Side-chain changes in a minibinder against a Porphyromonas Impact N-terminal domain-containing protein

The starting design was a 72-residue minibinder that laid two helices across the β-strands of its target, an Impact N-terminal domain-containing protein from Porphyromonas. All structures and binding changes described here were computed predictions, not measurements.

Target sequence: MGDLIFSYKTIAASSSGIFTEKRSKFISFAFPISSEEEAAMHIEAIRKEYYDARHVCWAYVCGEKSRVDRLNDDGEPSSTAGKPILGQIHSKELTNTLVVVIRYFGGVKLGTGGLIQAYKAAALEALDAAEIVEHELLTRYVLEFDFDYINPVMMLLRNYGAITIDSDTDVNGYIWTVDVYDRDVERFEQEAETLYKLSVKKKIEEDE

Starting binder: MSKKEKEKLIKLKQLIQQYGALIFHLGVLQFNRDLLRETGDEKRAKEVQRNIVKSKEKIVKSFEAIIKVANS

Predicted complex (target, then binder):
């Protein structure tokens, strides 16, 4: 049996950092993100505010169970900025996290190895300033049941601390969307099957 | 009571039951939104908030449907 993972880590709020080496100044920002679109919005805002920076480098990890990694060196030598930044996000075991590092050249060249270390250090400054939080992983279900079956269904949901995300109706009854903690999914599904008037459909994360 | 009056009462009973279910749903959604905010899950809290807005719109339409049938 492999290890079961029931949680993920992210940052609670935006943070920033500064790293200086050989008079070059690296300003870093860490942002919590819910989507790749949100990451893009933060990157564009930084480009607009710091329009005079020669390089706006970044990396992010997005997704809870199915994760996407993206990075950009923005004109720095290949793999000297984005990859070191992404490495720090991974080292902290974070997801739903974007780190952006901008650079102002200070007149002394750092070399490729110096750039790698500088982008690593700047990313760490922002991440070390952030509050890391841990959330439990959840599985989403669509529940369909007649109006008269509400009490057994509510008892099931209460017993597992299920979180109702959407609550709708049709001519036949209720159509509810709920999230169940992954640690409880096996027992939840077994108990739900005993409720013969309850229809349960699991939603796959990619379908969201 | 005429056949038409009986059909109207059956329809009203069904609409009132649906209205009550929508009010109950709104309460559940609001409770869960507040819980998600308290635990820092802003992504799901925003999703629930959008559904709260939709639920309030359905409640208004449901009440209007009751009034329309009652006055027919």

The binder's first helix ran along the target's Ile163 to Thr169 strand and reached the target's aromatic Tyr174 and Trp176. The second helix covered target Ile165 and formed salt bridges with target Glu64, Arg140, Asp168 and Asp179. Each variant was made from, and compared with, the current lead, meaning the best design up to that point.

1. Gln18→Val changed a first-helix residue that only grazed target Thr169. The variant's affinity was estimated to be higher than that of the starting design. Val18 rested against target Val171, suggesting that a compact nonpolar side chain suited this loop better than a flexible amide. The variant became the current lead.

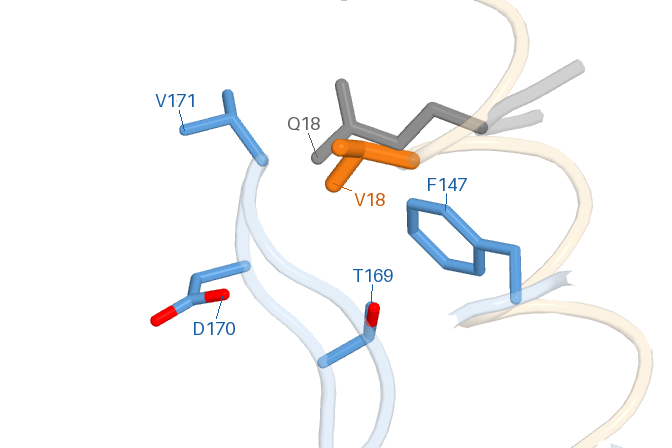
Gln18→Val, with the old side chain in gray, the new one in orange, and target Phe147, Thr169, Asp170 and Val171 in blue. Dashes in these pictures mark polar contacts in a single prediction; the text goes by what most predictions agree on, which may be fewer bonds.

2. Phe24→Trp, Arg44→Asn and Val48→Asp came together. Phe24 had touched target Trp176, Val48 had covered target Ile165, and Arg44 had paired with target Glu64 and Asp179. With these mutations in place, the binder was predicted to fall far short of the current lead. It could not be placed reliably on the target. Putting a carboxylate against nonpolar Ile165 was one plausible cost, but no mutation was tested alone.

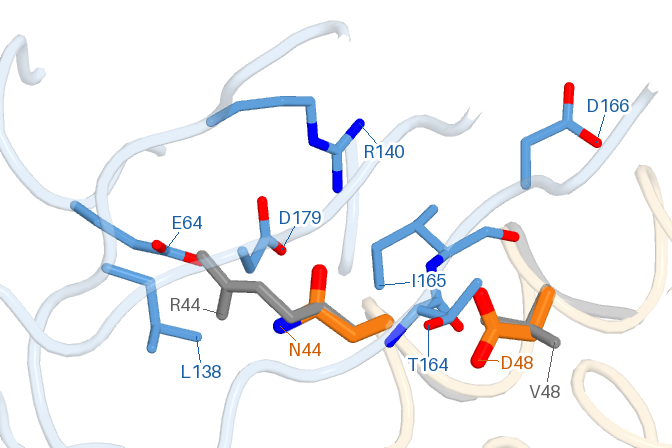
Arg44→Asn and Val48→Asp, overlaid on the earlier design's pose, near target Glu64, Arg140, Ile165 and Asp179.

3. Asn32→Tyr enlarged a residue lying against target Ile163 and Thr164. The variant was expected to keep about the affinity of the current lead and was not carried forward. Tyr32 retained both contacts and hydrogen-bonded to the backbone of target Ala162, while binder His25 lost its bond to target Ser167. The gain and loss may have cancelled.

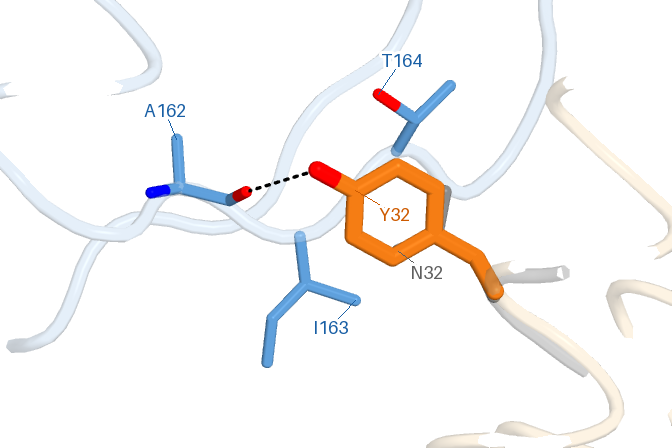
Asn32→Tyr beside target Ala162, Ile163 and Thr164.

4. Val28→Ala and Leu29→Gln altered neighbours that both touched target Thr164, with Leu29 also reaching target Asp166 and Ser167. Affinity was estimated to be lower than that of the current lead. No dependable pose emerged. Shrinking one side chain and making the other polar probably weakened the nonpolar cover over the strand, although their separate effects were unknown.

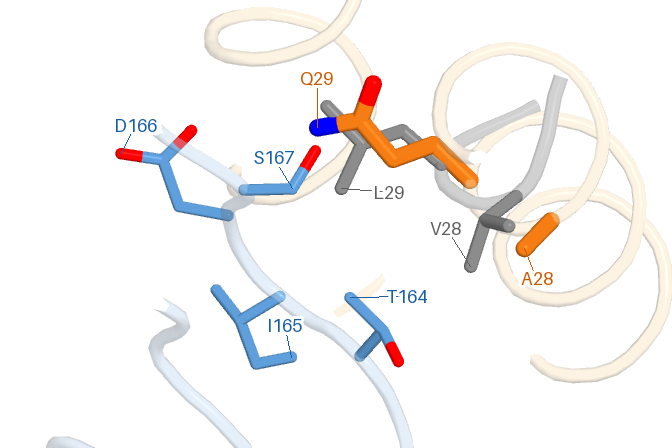
Val28→Ala and Leu29→Gln with target Thr164 through Ser167.

5. Leu36→Val shortened a side chain in contact with target Ile163. With valine in place, the binder matched the current lead in predicted binding, and leucine stayed. Val36 still reached Ile163, so the smaller aliphatic group apparently did much the same job.

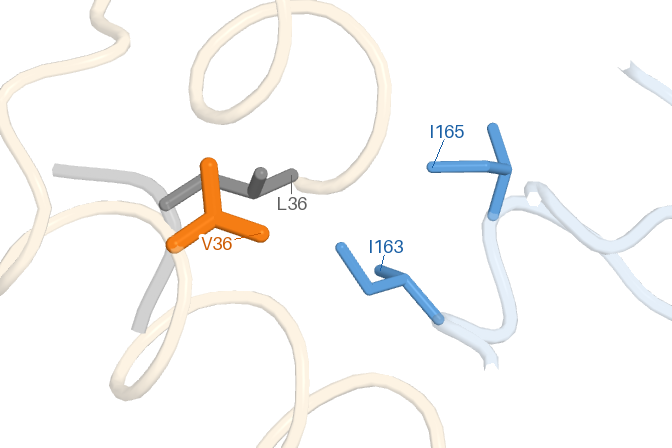
Leu36→Val near target Ile163 and Ile165.

6. Asn51→Arg replaced a second-helix amide that hydrogen-bonded to the backbone of target Ile165 and lay against target Asp166. The variant was predicted to lose a great deal of affinity, and its position on the target was uncertain. Asparagine probably had the reach and geometry to meet the strand's backbone, which the long, charged arginine could not reproduce even with an acidic residue nearby.

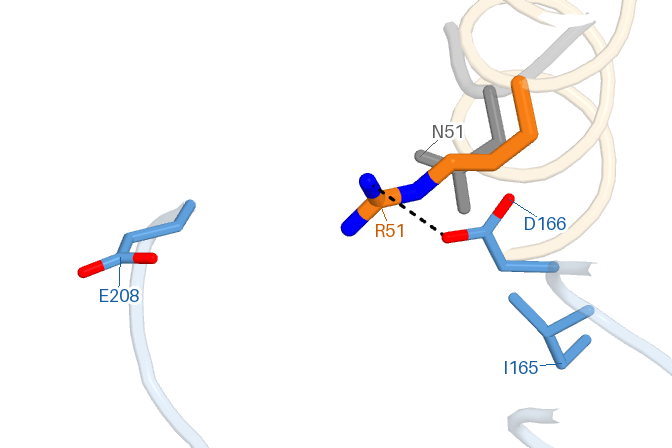
Asn51→Arg with target Ile165, Asp166 and Glu208.

7. Val18→Tyr, His25→Trp and Leu29→His changed the first helix. Val18 had touched target Val171, His25 had hydrogen-bonded to target Ser167 and Trp176, and Leu29 had covered target Thr164, Asp166 and Ser167. Estimated affinity was far below that of the current lead. No trustworthy arrangement of the complex was found. The bulkier rings may have crowded the helix off the target, but the loss could not be assigned to any one.

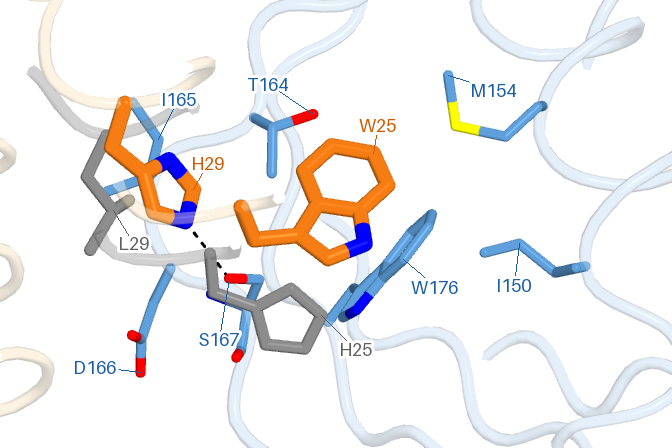
His25→Trp and Leu29→His among target residues including Thr164, Asp166, Ser167 and Trp176.

8. Gln17→Ser, Phe24→Tyr and Asn32→Asp were combined. Gln17 had touched target Phe147, Phe24 target Trp176, and Asn32 target Ile163 and Thr164. With these in place, the binder was predicted to underperform the current lead. Ser17 made no lasting contact and Tyr24 only brushed target Met154, whereas Asp32 stayed on Ile163 and bonded to the Thr164 backbone. Lost packing against the two target aromatics was a likely cause, though the new charge could also have contributed.

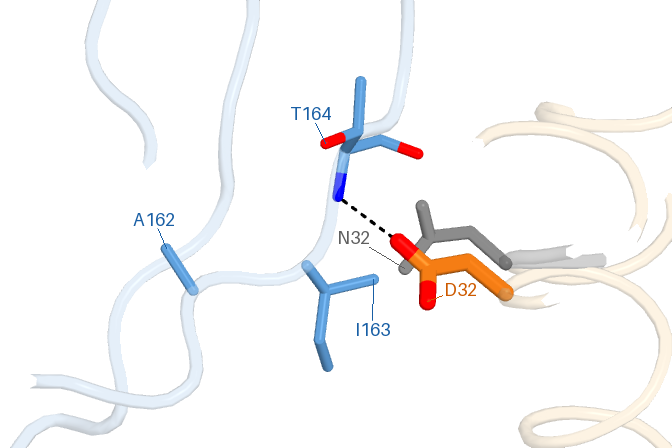
Asn32→Asp beside target Ala162, Ile163 and Thr164.

9. His25→Asn came with Leu36→Tyr. His25 had sat against target Tyr174 and bonded to target Ser167 and Trp176, while Leu36 had touched target Ile163. The variant was predicted to gain affinity and became the current lead. Asn25 kept the bond to Trp176 and added bonds to target Thr169 and the backbone of target Asp168. Tyr36 spanned target Ile163 and Ile165. A small amide that both donates and accepts hydrogen bonds plausibly fitted the polar site better than histidine, but neither mutation was isolated.

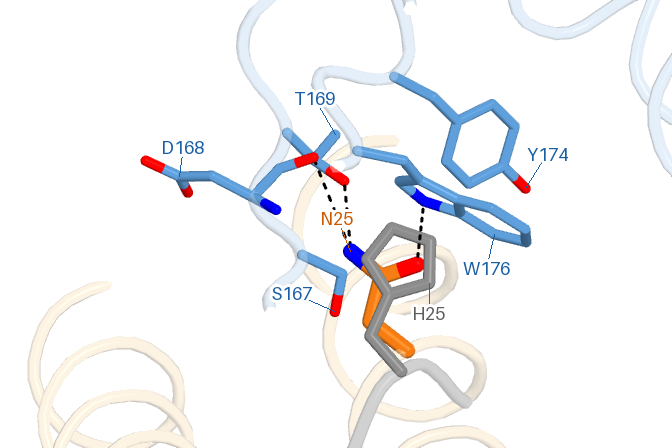
His25→Asn among target Ser167, Asp168, Thr169, Tyr174 and Trp176.

10. Thr39→Met lengthened a first-helix residue that had no consistent target contact. Affinity was estimated to be close to that of the current lead, which was retained. Met39 reached target Ile163, but extra packing on a residue the binder already touched seemed to add little.

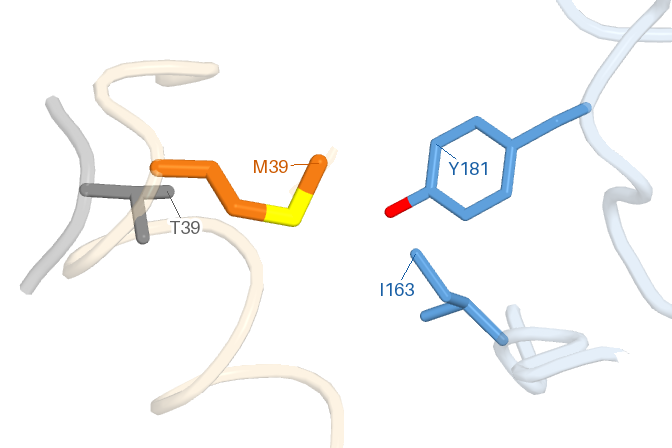
Thr39→Met near target Ile163 and Tyr181.

11. Arg44→Lys changed a residue that, in the current lead, touched target Leu138 and bonded to the backbone of target Glu136. With lysine in place, modelled binding was about equal, and arginine stayed. Lys44 formed a salt bridge with target Asp179 but sat near target Arg140, so attraction and repulsion may have balanced.

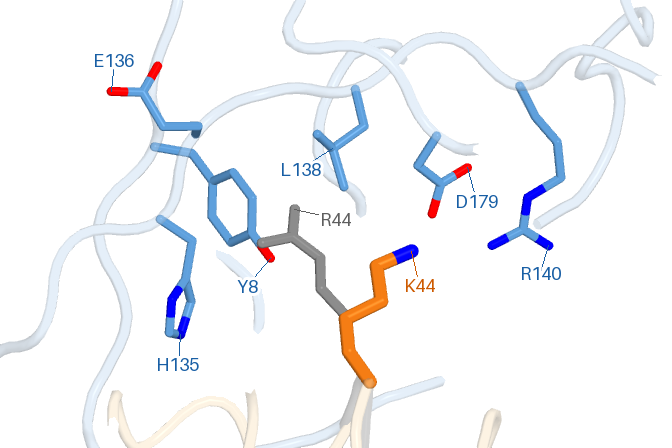
Arg44→Lys with nearby target residues including Glu136, Leu138, Arg140 and Asp179.

12. Lys43→Leu replaced a residue that touched target Ser34 and formed a salt bridge with target Glu64. The variant was expected to retain the current lead's affinity and was not adopted. Leu43 had no persistent partner, suggesting that the salt bridge had been worth little, as is common for ion pairs exposed to water.

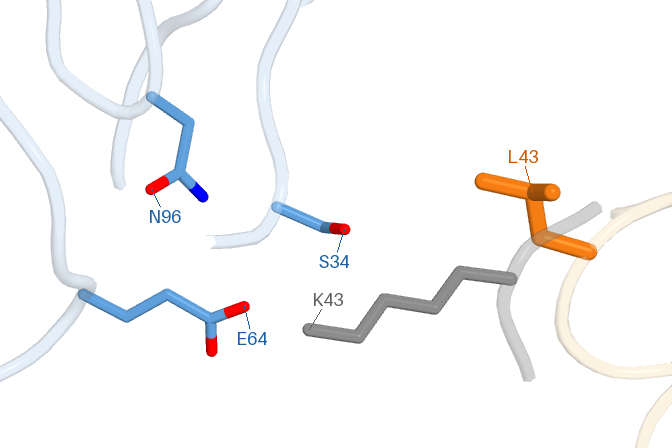
Lys43→Leu with target Ser34, Glu64 and Asn96.

13. Ala21→Pro was paired with Arg44→His. Ala21 had nestled among target Phe147, Thr169 and Tyr174, and Arg44 had met target Glu136 and Leu138. Estimated affinity was similar to that of the current lead, and neither mutation was kept. Pro21 held alanine's contacts, although proline often strains a helix. His44 lay against target Ile163 and Ile165 and bonded to target Asp179. Contacts elsewhere were both gained and lost, perhaps evening out.

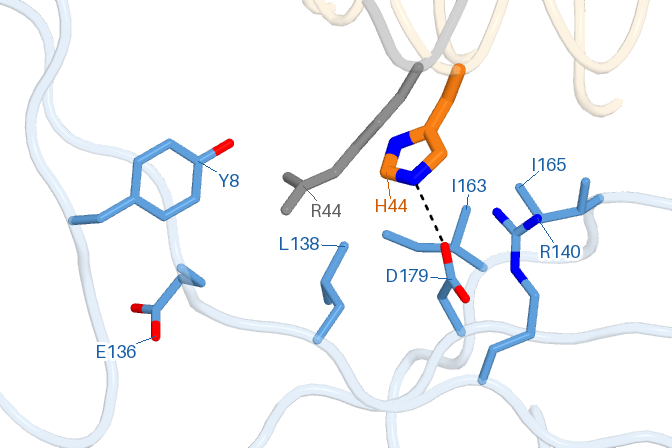
Arg44→His among target residues including Leu138, Ile163, Ile165 and Asp179.

14. Tyr36→Leu, Thr39→Met and Glu42→Thr came together. Tyr36 had covered target Ile163 and Ile165, while the other two had no regular partners. With all three in place, the binder was predicted to outperform the current lead, and it took over that role. The restored Leu36 touched Ile163, Met39 skimmed target Ile163 and Tyr181, and Thr42 remained unengaged. Packing shifted along the first helix, with binder Val28 now reaching target Trp176. The contacts did not clearly explain the gain, and Met39 alone had made little difference in variant 10.

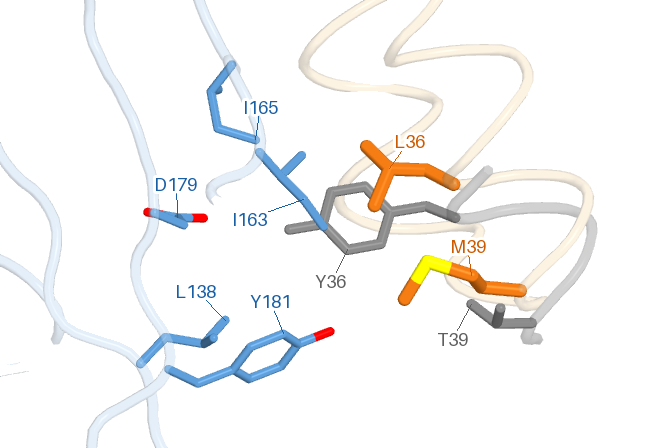
Tyr36→Leu and Thr39→Met near target residues including Ile163, Ile165 and Tyr181.

15. Leu29→Ile moved the branch point of a side chain lying over target Asp166 and Ser167. The variant was predicted to hold about the same affinity, and leucine stayed. Ile29 touched target Thr164 and Asp166, suggesting that either aliphatic shape could cover this stretch.

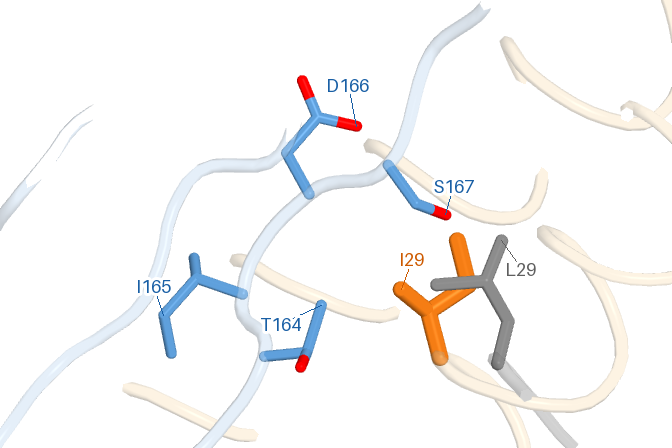
Leu29→Ile beside target Thr164 through Ser167.

16. Lys58→Tyr replaced the salt-bridge partner of target Asp168. Affinity was estimated to be near that of the current lead, which was left unchanged. Tyr58 made only glancing contact with Asp168, so this ion pair also appeared dispensable.

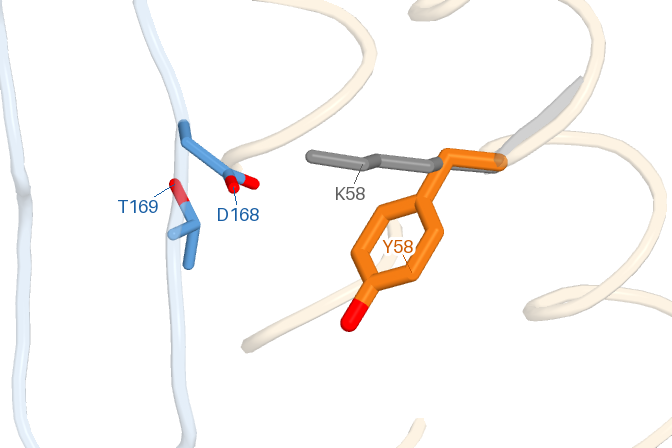
Lys58→Tyr near target Asp168 and Thr169, with the old binder overlaid on the new pose.

The best design overall was variant 14, which differed from the start by Gln18→Val, His25→Asn, Thr39→Met and Glu42→Thr. Its predicted binding was far better than that of the starting design, and its interface was modelled with confidence.

Final binder: MSKKEKEKLIKLKQLIQVYGALIFNLGVLQFNRDLLREMGDTKRAKEVQRNIVKSKEKIVKSFEAIIKVANS

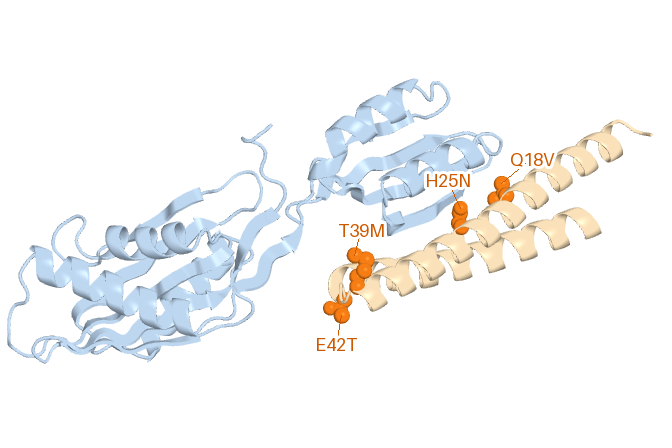
The final complex, with the target in pale blue, the binder in pale orange and the side chains that differ from the start as orange spheres.

The predictions favored a binder that met the target's Ile163 to Thr169 strand with short amides surrounded by nonpolar packing. In the final design, binder Asn25 hydrogen-bonded to target Ser167, Asp168, Thr169 and Trp176, while binder Asn32 and Asn51 bonded to the backbone of target Thr164 and Ile165, respectively. Position 32 also accepted tyrosine. Valine was favored over glutamine at binder position 18, facing target Val171. Binder Gln17, Ala21 and Phe24 lay against the target's aromatic residues, and aliphatic side chains at 28, 29, 36 and 48 covered the strand. The charged binder positions 43, 44 and 58 each tolerated replacement.

The clearest change to avoid was arginine at binder position 51. The predictions also disfavored, though only as combinations, larger rings at 18, 25 and 29, reduced nonpolar cover at 28 and 29, and both sets of mutations that replaced Phe24 while placing aspartate at 32 or 48.